# Swapping side chains on a nanobody against a DUF736 protein

The target is a DUF736 domain-containing protein from an unclassified Micavibrio, and the sequence here may be just one domain of it. The site is built mostly from strands, with a few loops, and mixes polar and hydrophobic side chains.

Target sequence: MSIIANMKKQENGSFEGKLKTATLNLHLKLQPIGDAEANDNKPDFRAKIGSFEAGAGWNKISDNQNPYISVQIDAPEFPNPIYANLVQKDDQYILIWSRQN

Starting nanobody: QVQLVESGGGLVQAGGSLRLSCAASGSISSIELMGWYRQAPGKQRELVATITKRGSIKYADSVKGRFTISRDNAKNTVYLQMNSLKPEDTAVYYCRHIIDLRGVLEEYWGQGTQVTVSS

Predicted complex (target, then binder):
């Protein structure tokens, strides 16, 4: 598992940061979709790279009983979708990538 | 604003029982998880019991079979029934909720209530 972004939580509940990998250096935003009715399958966040709508995020609760955001992003230049979890560690939010296989 | 208020703590002899309550007030969309944690002097805070919105329950091994968590969604209240109390259960008990505020999950803690079990 690898940290691929450090994100800052904004006052409106959005998260912003730089997605950095071996080849990527992209501005990532997670924007809350807001007042969605109780539908666990609907995303809770839009994931954007610049103006490109790259994916979504879902509120989850970990086995350690802590909230996190499950993030999926994709783009035509990606060989595969990126799956990562945004977790709080102390005062910071980190996006942790893992291979889905 | 969200506030959590615990009640029901006190002094009890070993083998006795207490029931803790934690009421949540404020503008709340939903409470995804309700729970109880405790902290004895000089120790780290530890999980005691949690119950999710869907009813899934988790207990610490040290309290299984003796403690029962339940929730009343109409009152936004979580309960902890503590039976067969032991001196090692002595701690400040805190309620903790994960609350959905307009699509964002936020963690909230109560002020704590003292439970003292005498031998």

Numbering runs sequentially along each chain, with no antibody scheme. All structures are computed, and every change in binding is a model's prediction about the interface rather than a measurement.

At the start, the nanobody works mainly through CDR3. Its Arg96 hydrogen bonds to the target's Gln65 and Asn66, its Ile98 rests on Ile61, Asn66 and Pro67, and its Glu106 forms a salt bridge with Lys9. Each design is built on the current lead, initially this sequence, and compared with it.

## Arg102Tyr and Val104Tyr

Both swaps put aromatic rings into CDR3, where Arg102 grazes the target's Gly34 and Val104 lies against its Pro32. The predicted effect is strongly negative. No reliable pose emerges, so crowding by the rings is only a guess. The starting sequence remains the lead.

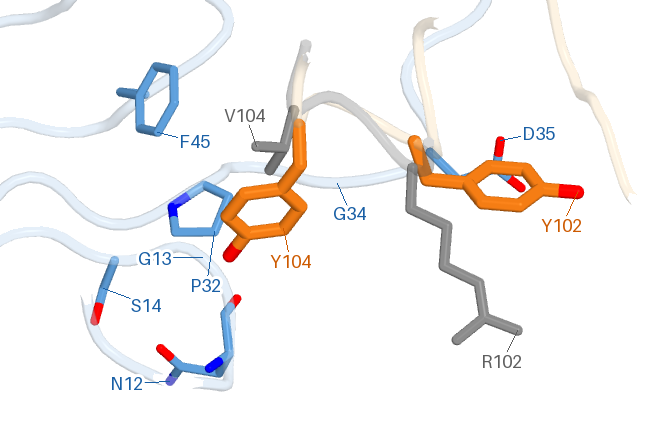
Val104Tyr and Arg102Tyr overlaid on the earlier pose near target Gly13, Pro32 and Gly34, with old side chains gray, new ones orange and target residues blue. In every panel, a dashed line is a polar contact in that particular model; the text follows the consensus of the predictions, so the two can differ.

## Leu33Gly, Lys58Asp and Arg102Gln

In CDR1, Leu33 packs against the target's Ile61 and Gln65. In CDR2, Lys58 hydrogen bonds to the backbone of target Asp63, while Arg102 hardly reaches the target. This design ranks far worse, and the model cannot place it with confidence. Glycine removes a hydrophobic side chain and aspartate may repel Asp63, but the effects cannot be separated.

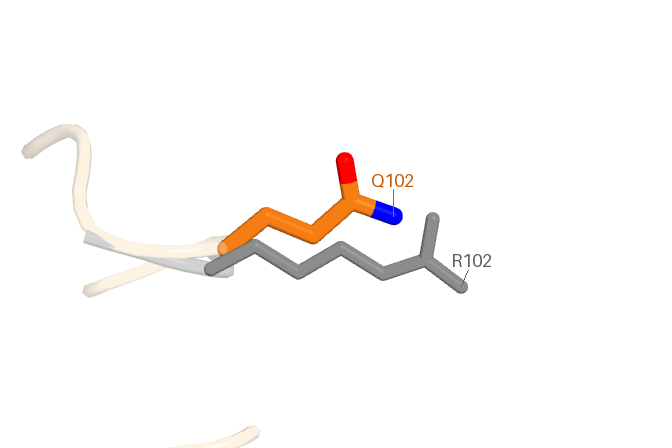
Arg102Gln overlaid on the earlier pose, with no target residue close enough to draw.

## Leu101Ile and Val104Pro

Leu101 has no lasting target contact, and Val104 sits on target Pro32. Together the swaps bring a predicted gain, and this design becomes the current lead.

Pro104 now nestles against the target's Gly13, Phe15 and Phe45, and the binder's Leu105 also reaches Ile61. Proline stacks well on aromatic rings and stiffens a loop. Since Ile101 still makes no steady contact, proline is the likelier contributor, though the two arrive together.

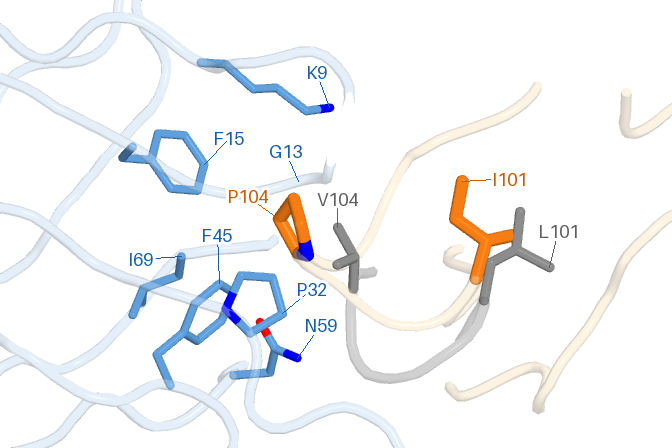
Val104Pro and Leu101Ile, with target residues including Gly13, Phe15, Pro32 and Phe45.

## Thr50Lys, Lys58Gln and Leu105Trp

Thr50 in CDR2 brushes target Gln65, Lys58 bonds to the Asp63 backbone, and Leu105 lies across Asn59, Ile61 and Pro67. The trio is predicted to be very damaging and yields no dependable pose. Lysine or tryptophan may be too large for its spot, but no single swap can be blamed.

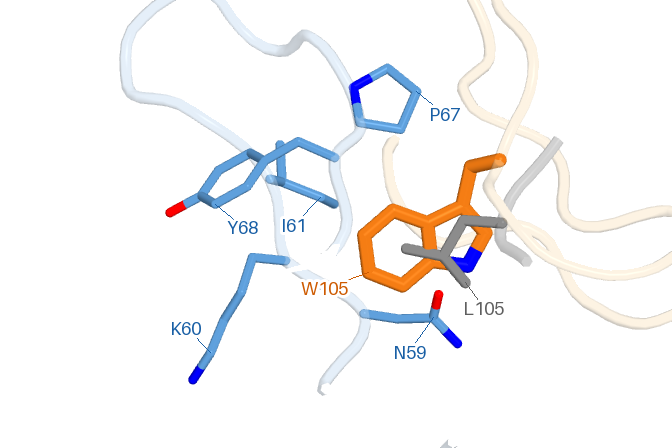
Leu105Trp beside target Asn59, Lys60, Ile61, Pro67 and Tyr68.

## Lys58Arg

This swap keeps the positive charge on the residue that bonds to the target's Asp63 backbone. It is predicted to be tolerated, ranking about level with the lead. Arginine makes the same bond, suggesting that either donor serves. The lead keeps lysine.

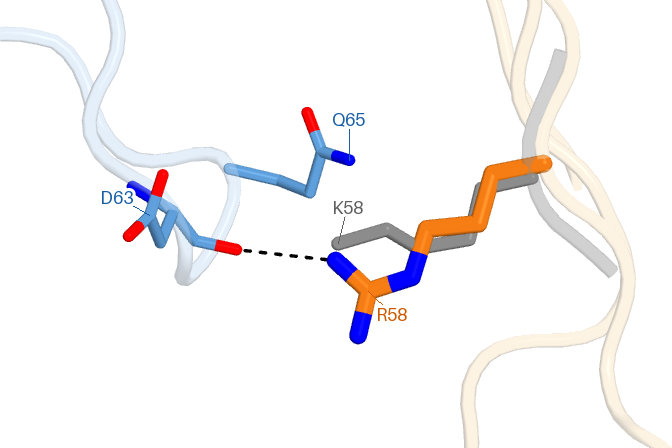
Lys58Arg with target Asp63 and Gln65.

## Leu33Phe and Leu105Val

These two leucines share the target's Ile61, with Leu33 also touching Gln65, and Leu105 touching Asn59 and Pro67. Enlarging one and shortening the other gives a large predicted loss. The pose is too uncertain to read, though both swaps could disturb the fit around Ile61.

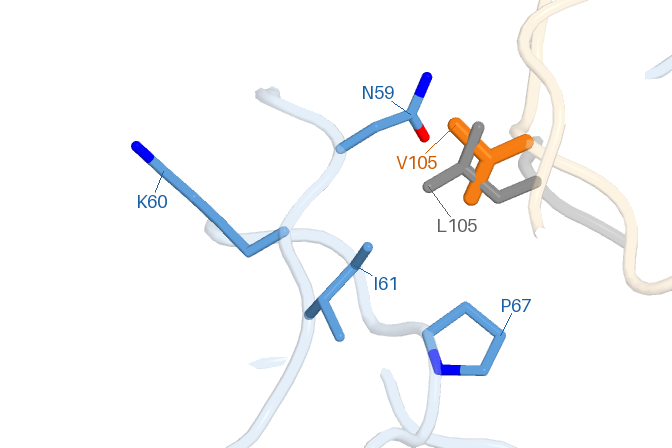
Leu105Val with target Asn59, Lys60, Ile61 and Pro67.

## Leu33Thr and Arg96Thr

Leu33 covers target Ile61 and Gln65, while Arg96 hydrogen bonds to Asn66 and the Gln65 backbone. With threonine at both positions, the design ranks far worse and has no trustworthy pose. Threonine is probably too short to replace either leucine's packing or arginine's bonds.

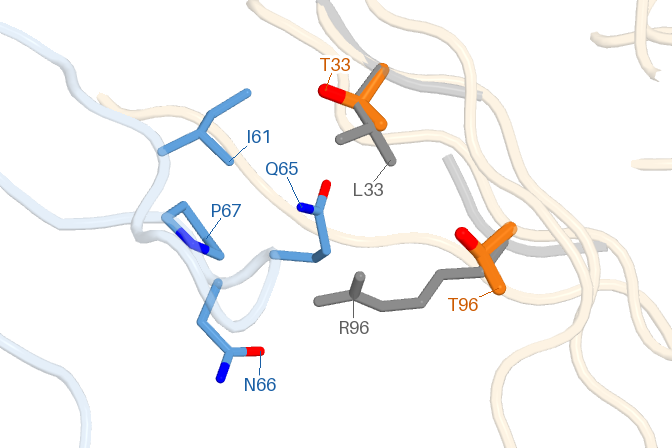
Arg96Thr and Leu33Thr overlaid on the earlier pose beside target Ile61, Gln65, Asn66 and Pro67.

## Thr50Leu and Arg96Leu

Leucine replaces both Thr50, which skims target Gln65, and Arg96, which bonds to Gln65 and Asn66. The predicted effect is sharply negative.

Leu50 does pack against Gln65, and the binder's Glu107 meets Pro67, but Leu96 holds no steady contact. Leu33 also loses target Ile61, and Lys58 its bond to Asp63. Added hydrophobic contact seems a poor trade for arginine's hydrogen bonds.

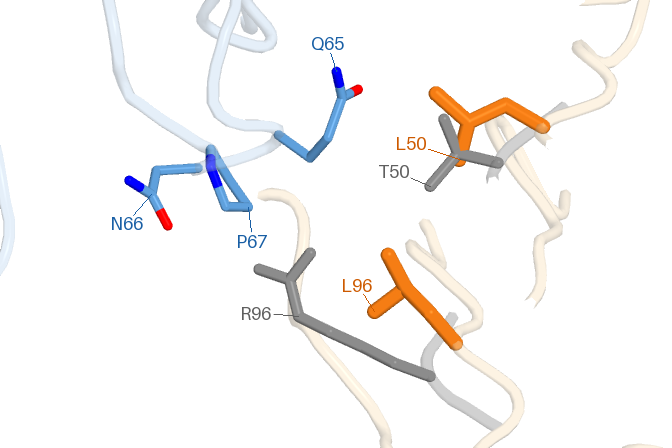
Arg96Leu and Thr50Leu with target Gln65, Asn66 and Pro67.

## Leu105Val

Here valine alone replaces the leucine spanning target Asn59, Ile61 and Pro67. The design ranks worse.

Val105 keeps Asn59 and Pro67 but no longer reaches Ile61. The binder's Glu32 settles on Ile61, and Thr50 packs and bonds with Gln65, apparently without making up the difference. Position 105 likely needs more length than valine offers. The loss is milder than when Leu33Phe comes too, suggesting that Phe33 does its own harm in that pair.

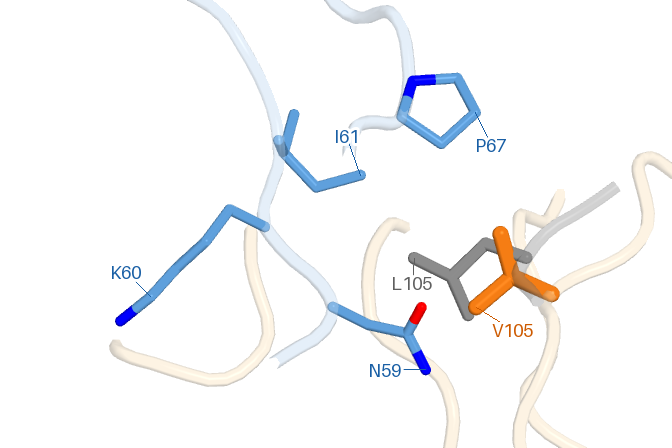
Leu105Val near target Asn59, Lys60, Ile61 and Pro67.

## Pro104Ile

Pro104 rests on the target's Gly13, Phe15 and Phe45. Swapping it for isoleucine is predicted to be damaging.

Ile104 sits on target Pro32, as the original valine does at the start, and both Leu33 and Leu105 lose Ile61. Hydrophobicity alone seems insufficient here, and proline's compact ring may help seat the whole loop.

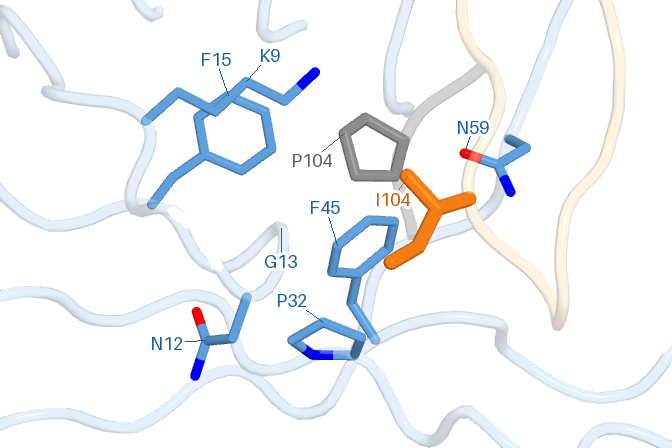
Pro104Ile with target residues including Gly13, Phe15, Pro32 and Phe45.

## Arg54Tyr, Gly103Arg and Pro104Arg

Arg54 in CDR2 forms a salt bridge with target Asp40, the Gly103 backbone bonds to Asn59, and Pro104 sits on Gly13 and the two phenylalanines. The result is a predicted loss.

Arg103 keeps the Asn59 bond, packs on Ala38 and Asp44, forms a salt bridge with Asp44, and bonds to the backbones of Asn39, Lys42 and Pro43. Arg104 bonds to the Asn12 backbone and touches Gly13 and Pro32, but leaves the phenylalanines. Tyr54 finds no steady partner. The new polar contacts apparently fail to repay the lost aromatic packing and Asp40 bridge.

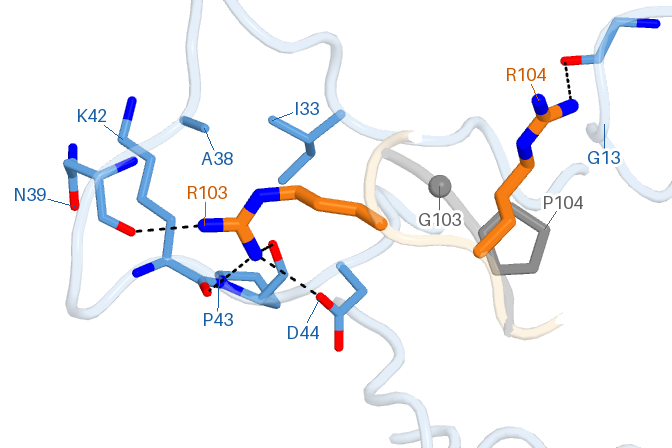
Gly103Arg and Pro104Arg, with the old binder laid onto the new pose near target Asn12, Gly13, Asn39 and Asp44.

## Leu105Phe

An aromatic ring replaces the leucine lying on target Asn59, Ile61 and Pro67. The swap is predicted to be advantageous, and the design takes over as the current lead.

Phe105 packs against Asn59 and Ile61 and adds a backbone hydrogen bond to Asn59, while giving up Pro67. Thr50 bonds and packs with Gln65, and Lys58 lets go of Asp63. The ring may hold this stretch of backbone closer to the target's strand.

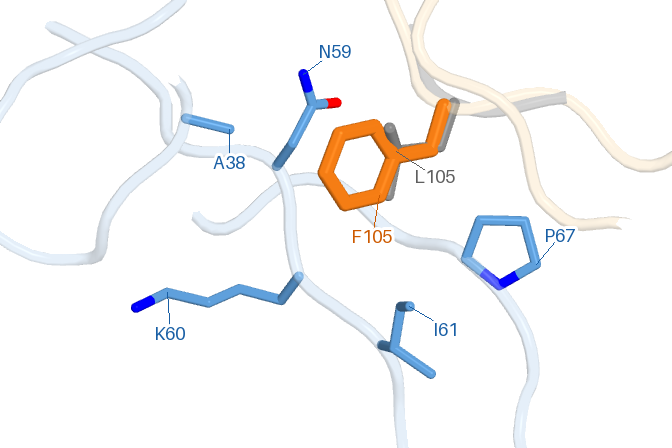
Leu105Phe with target Ala38, Asn59, Lys60, Ile61 and Pro67.

## Glu32Asn

The binder's Glu32, in CDR1, only grazes target Ile61. With a shorter, neutral asparagine there, the design ranks far worse and lacks a credible pose. So slight a contact does not explain the drop.

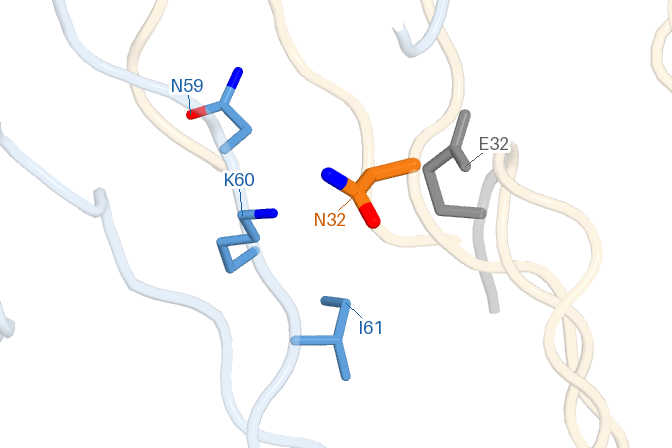
Glu32Asn beside target Asn59, Lys60 and Ile61.

## Arg102Thr and Pro104Ser

Arg102 lightly brushes target Pro32, Gly34 and Asp35, and Pro104 lies on Gly13, Phe15 and Phe45. The predicted effect of these small polar replacements is negative.

Both new residues hydrogen bond to target Lys9, and Phe105 gains contact with Lys60. Ser104 keeps the phenylalanines but loses Gly13. Proline's rigidity may be worth more than the added bonds, although Thr102 could share the blame.

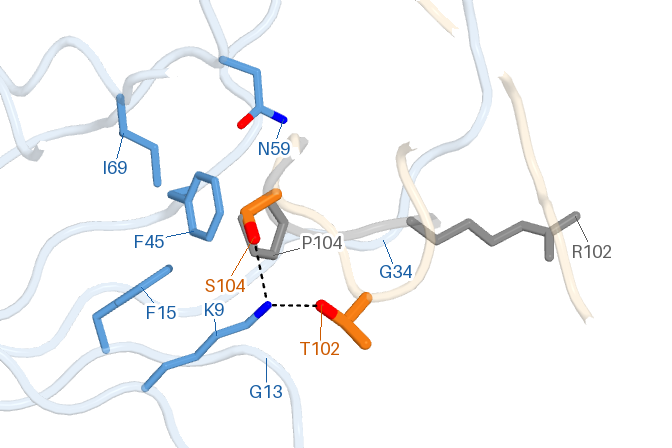
Pro104Ser and Arg102Thr with target residues including Lys9, Gly13, Phe15 and Phe45.

## Asp100Gly, Pro104Gly and Phe105Val

Asp100 has no stable partner, Pro104 occupies the target's aromatic patch, and Phe105 engages Asn59 and Ile61. Shrinking all three produces a heavy predicted loss, with no convincing pose. The glycines probably loosen CDR3 just as its packing surface is cut back.

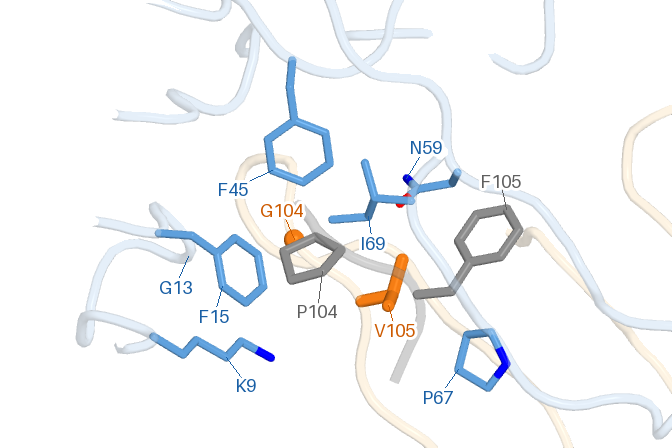
Phe105Val and Pro104Gly with target residues including Phe15, Phe45, Asn59 and Pro67.

## Arg96His and Pro104Val

Arg96 bonds to target Gln65 and Asn66, and Pro104 contacts Gly13, Phe15 and Phe45. This pair is predicted to be severely damaging.

Val104 keeps proline's partners this time, but His96 scarcely reaches Gln65. Thr50 loses its bond to Gln65, while the binder's Glu107 picks up Pro67. The missing arginine bonds look like the main cause, though valine may also cost something.

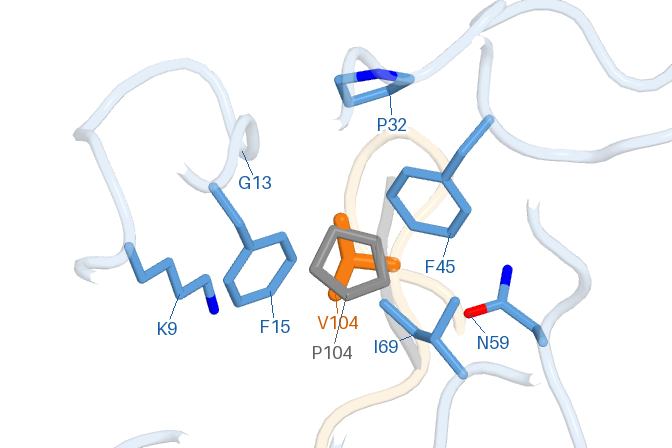
Pro104Val with target residues including Gly13, Phe15, Pro32 and Phe45.

## Glu32Asn, Asp100Lys and Phe105Leu

Glu32 skims target Ile61, Asp100 has no steady contact, and Phe105 packs on Asn59 and Ile61 with a backbone bond to Asn59. The combination ranks better and becomes the current lead.

Lys100 forms a salt bridge with target Asp44, Leu105 preserves the phenylalanine's contacts, and Asn32 still only skims Ile61. Arg102 now packs on Asn12, while Thr50 eases off Gln65. Reversing a negative charge near Asp44 is a plausible source of the gain, but it is not tested alone. Glu32Asn fares badly by itself, so its effect evidently depends on context.

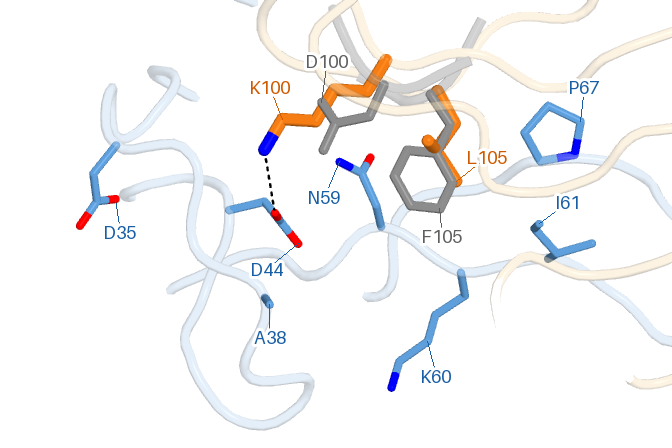
Phe105Leu and Asp100Lys with target residues including Asp44, Asn59 and Ile61.

## Thr50Ser, Arg102Ile and Gly103His

Thr50 is in faint contact with target Gln65, Arg102 packs on Asn12 and bonds to its backbone, and the Gly103 backbone bonds to Asn59. The predicted loss is large, and no firm pose is found. Isoleucine's side chain cannot hydrogen bond and histidine may strain the loop, but the cause is unresolved.

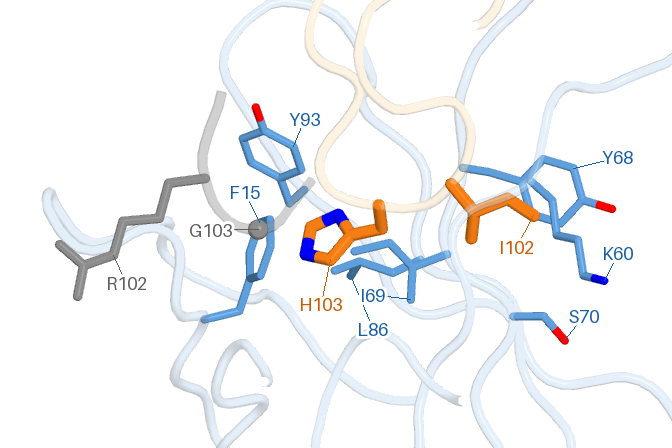
Arg102Ile and Gly103His overlaid on the earlier pose, with target residues including Phe15, Lys60, Tyr68 and Ile69.

## The final design

The best design carries Glu32Asn, Asp100Lys, Leu101Ile and Val104Pro, with position 105 back at leucine. It ranks far better than the start, and its predicted interface is confident.

Final nanobody: QVQLVESGGGLVQAGGSLRLSCAASGSISSINLMGWYRQAPGKQRELVATITKRGSIKYADSVKGRFTISRDNAKNTVYLQMNSLKPEDTAVYYCRHIIKIRGPLEEYWGQGTQVTVSS

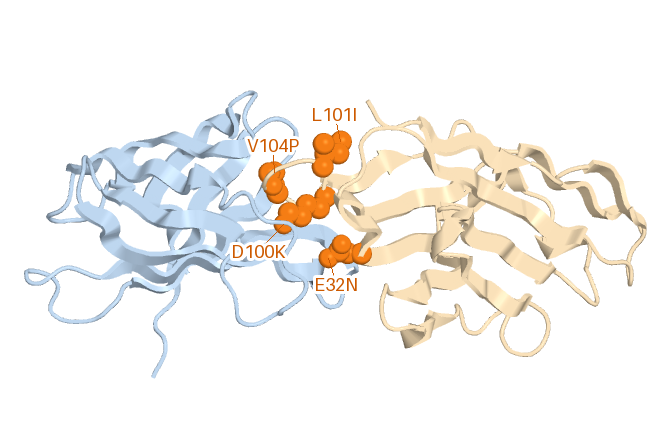
The whole final complex, with the target pale blue, the binder pale orange and side chains that differ from the start as orange spheres.

## What this target wants

The predictions favor a CDR3 that combines snug packing with well-placed polar contacts. Proline at 104 suits the target's Gly13, Phe15 and Phe45. Position 105 does best with phenylalanine or leucine, long enough to reach Ile61, which the binder's Leu33 and Ile98 also cover.

Around that core, the favored design has Arg96 bonding to target Gln65 and Asn66, Lys100 paired with Asp44, and Glu106 paired with Lys9. Its Arg102 meets Asn12, and the backbones of Gly103 and Leu105 bond to Asn59.

The predictions argue against valine at 105 and against giving up Pro104. Every design that replaces Arg96 or Leu33 also ranks far worse, though always with other swaps present. Extra polar contacts are not expected to help much if they come at the cost of this core.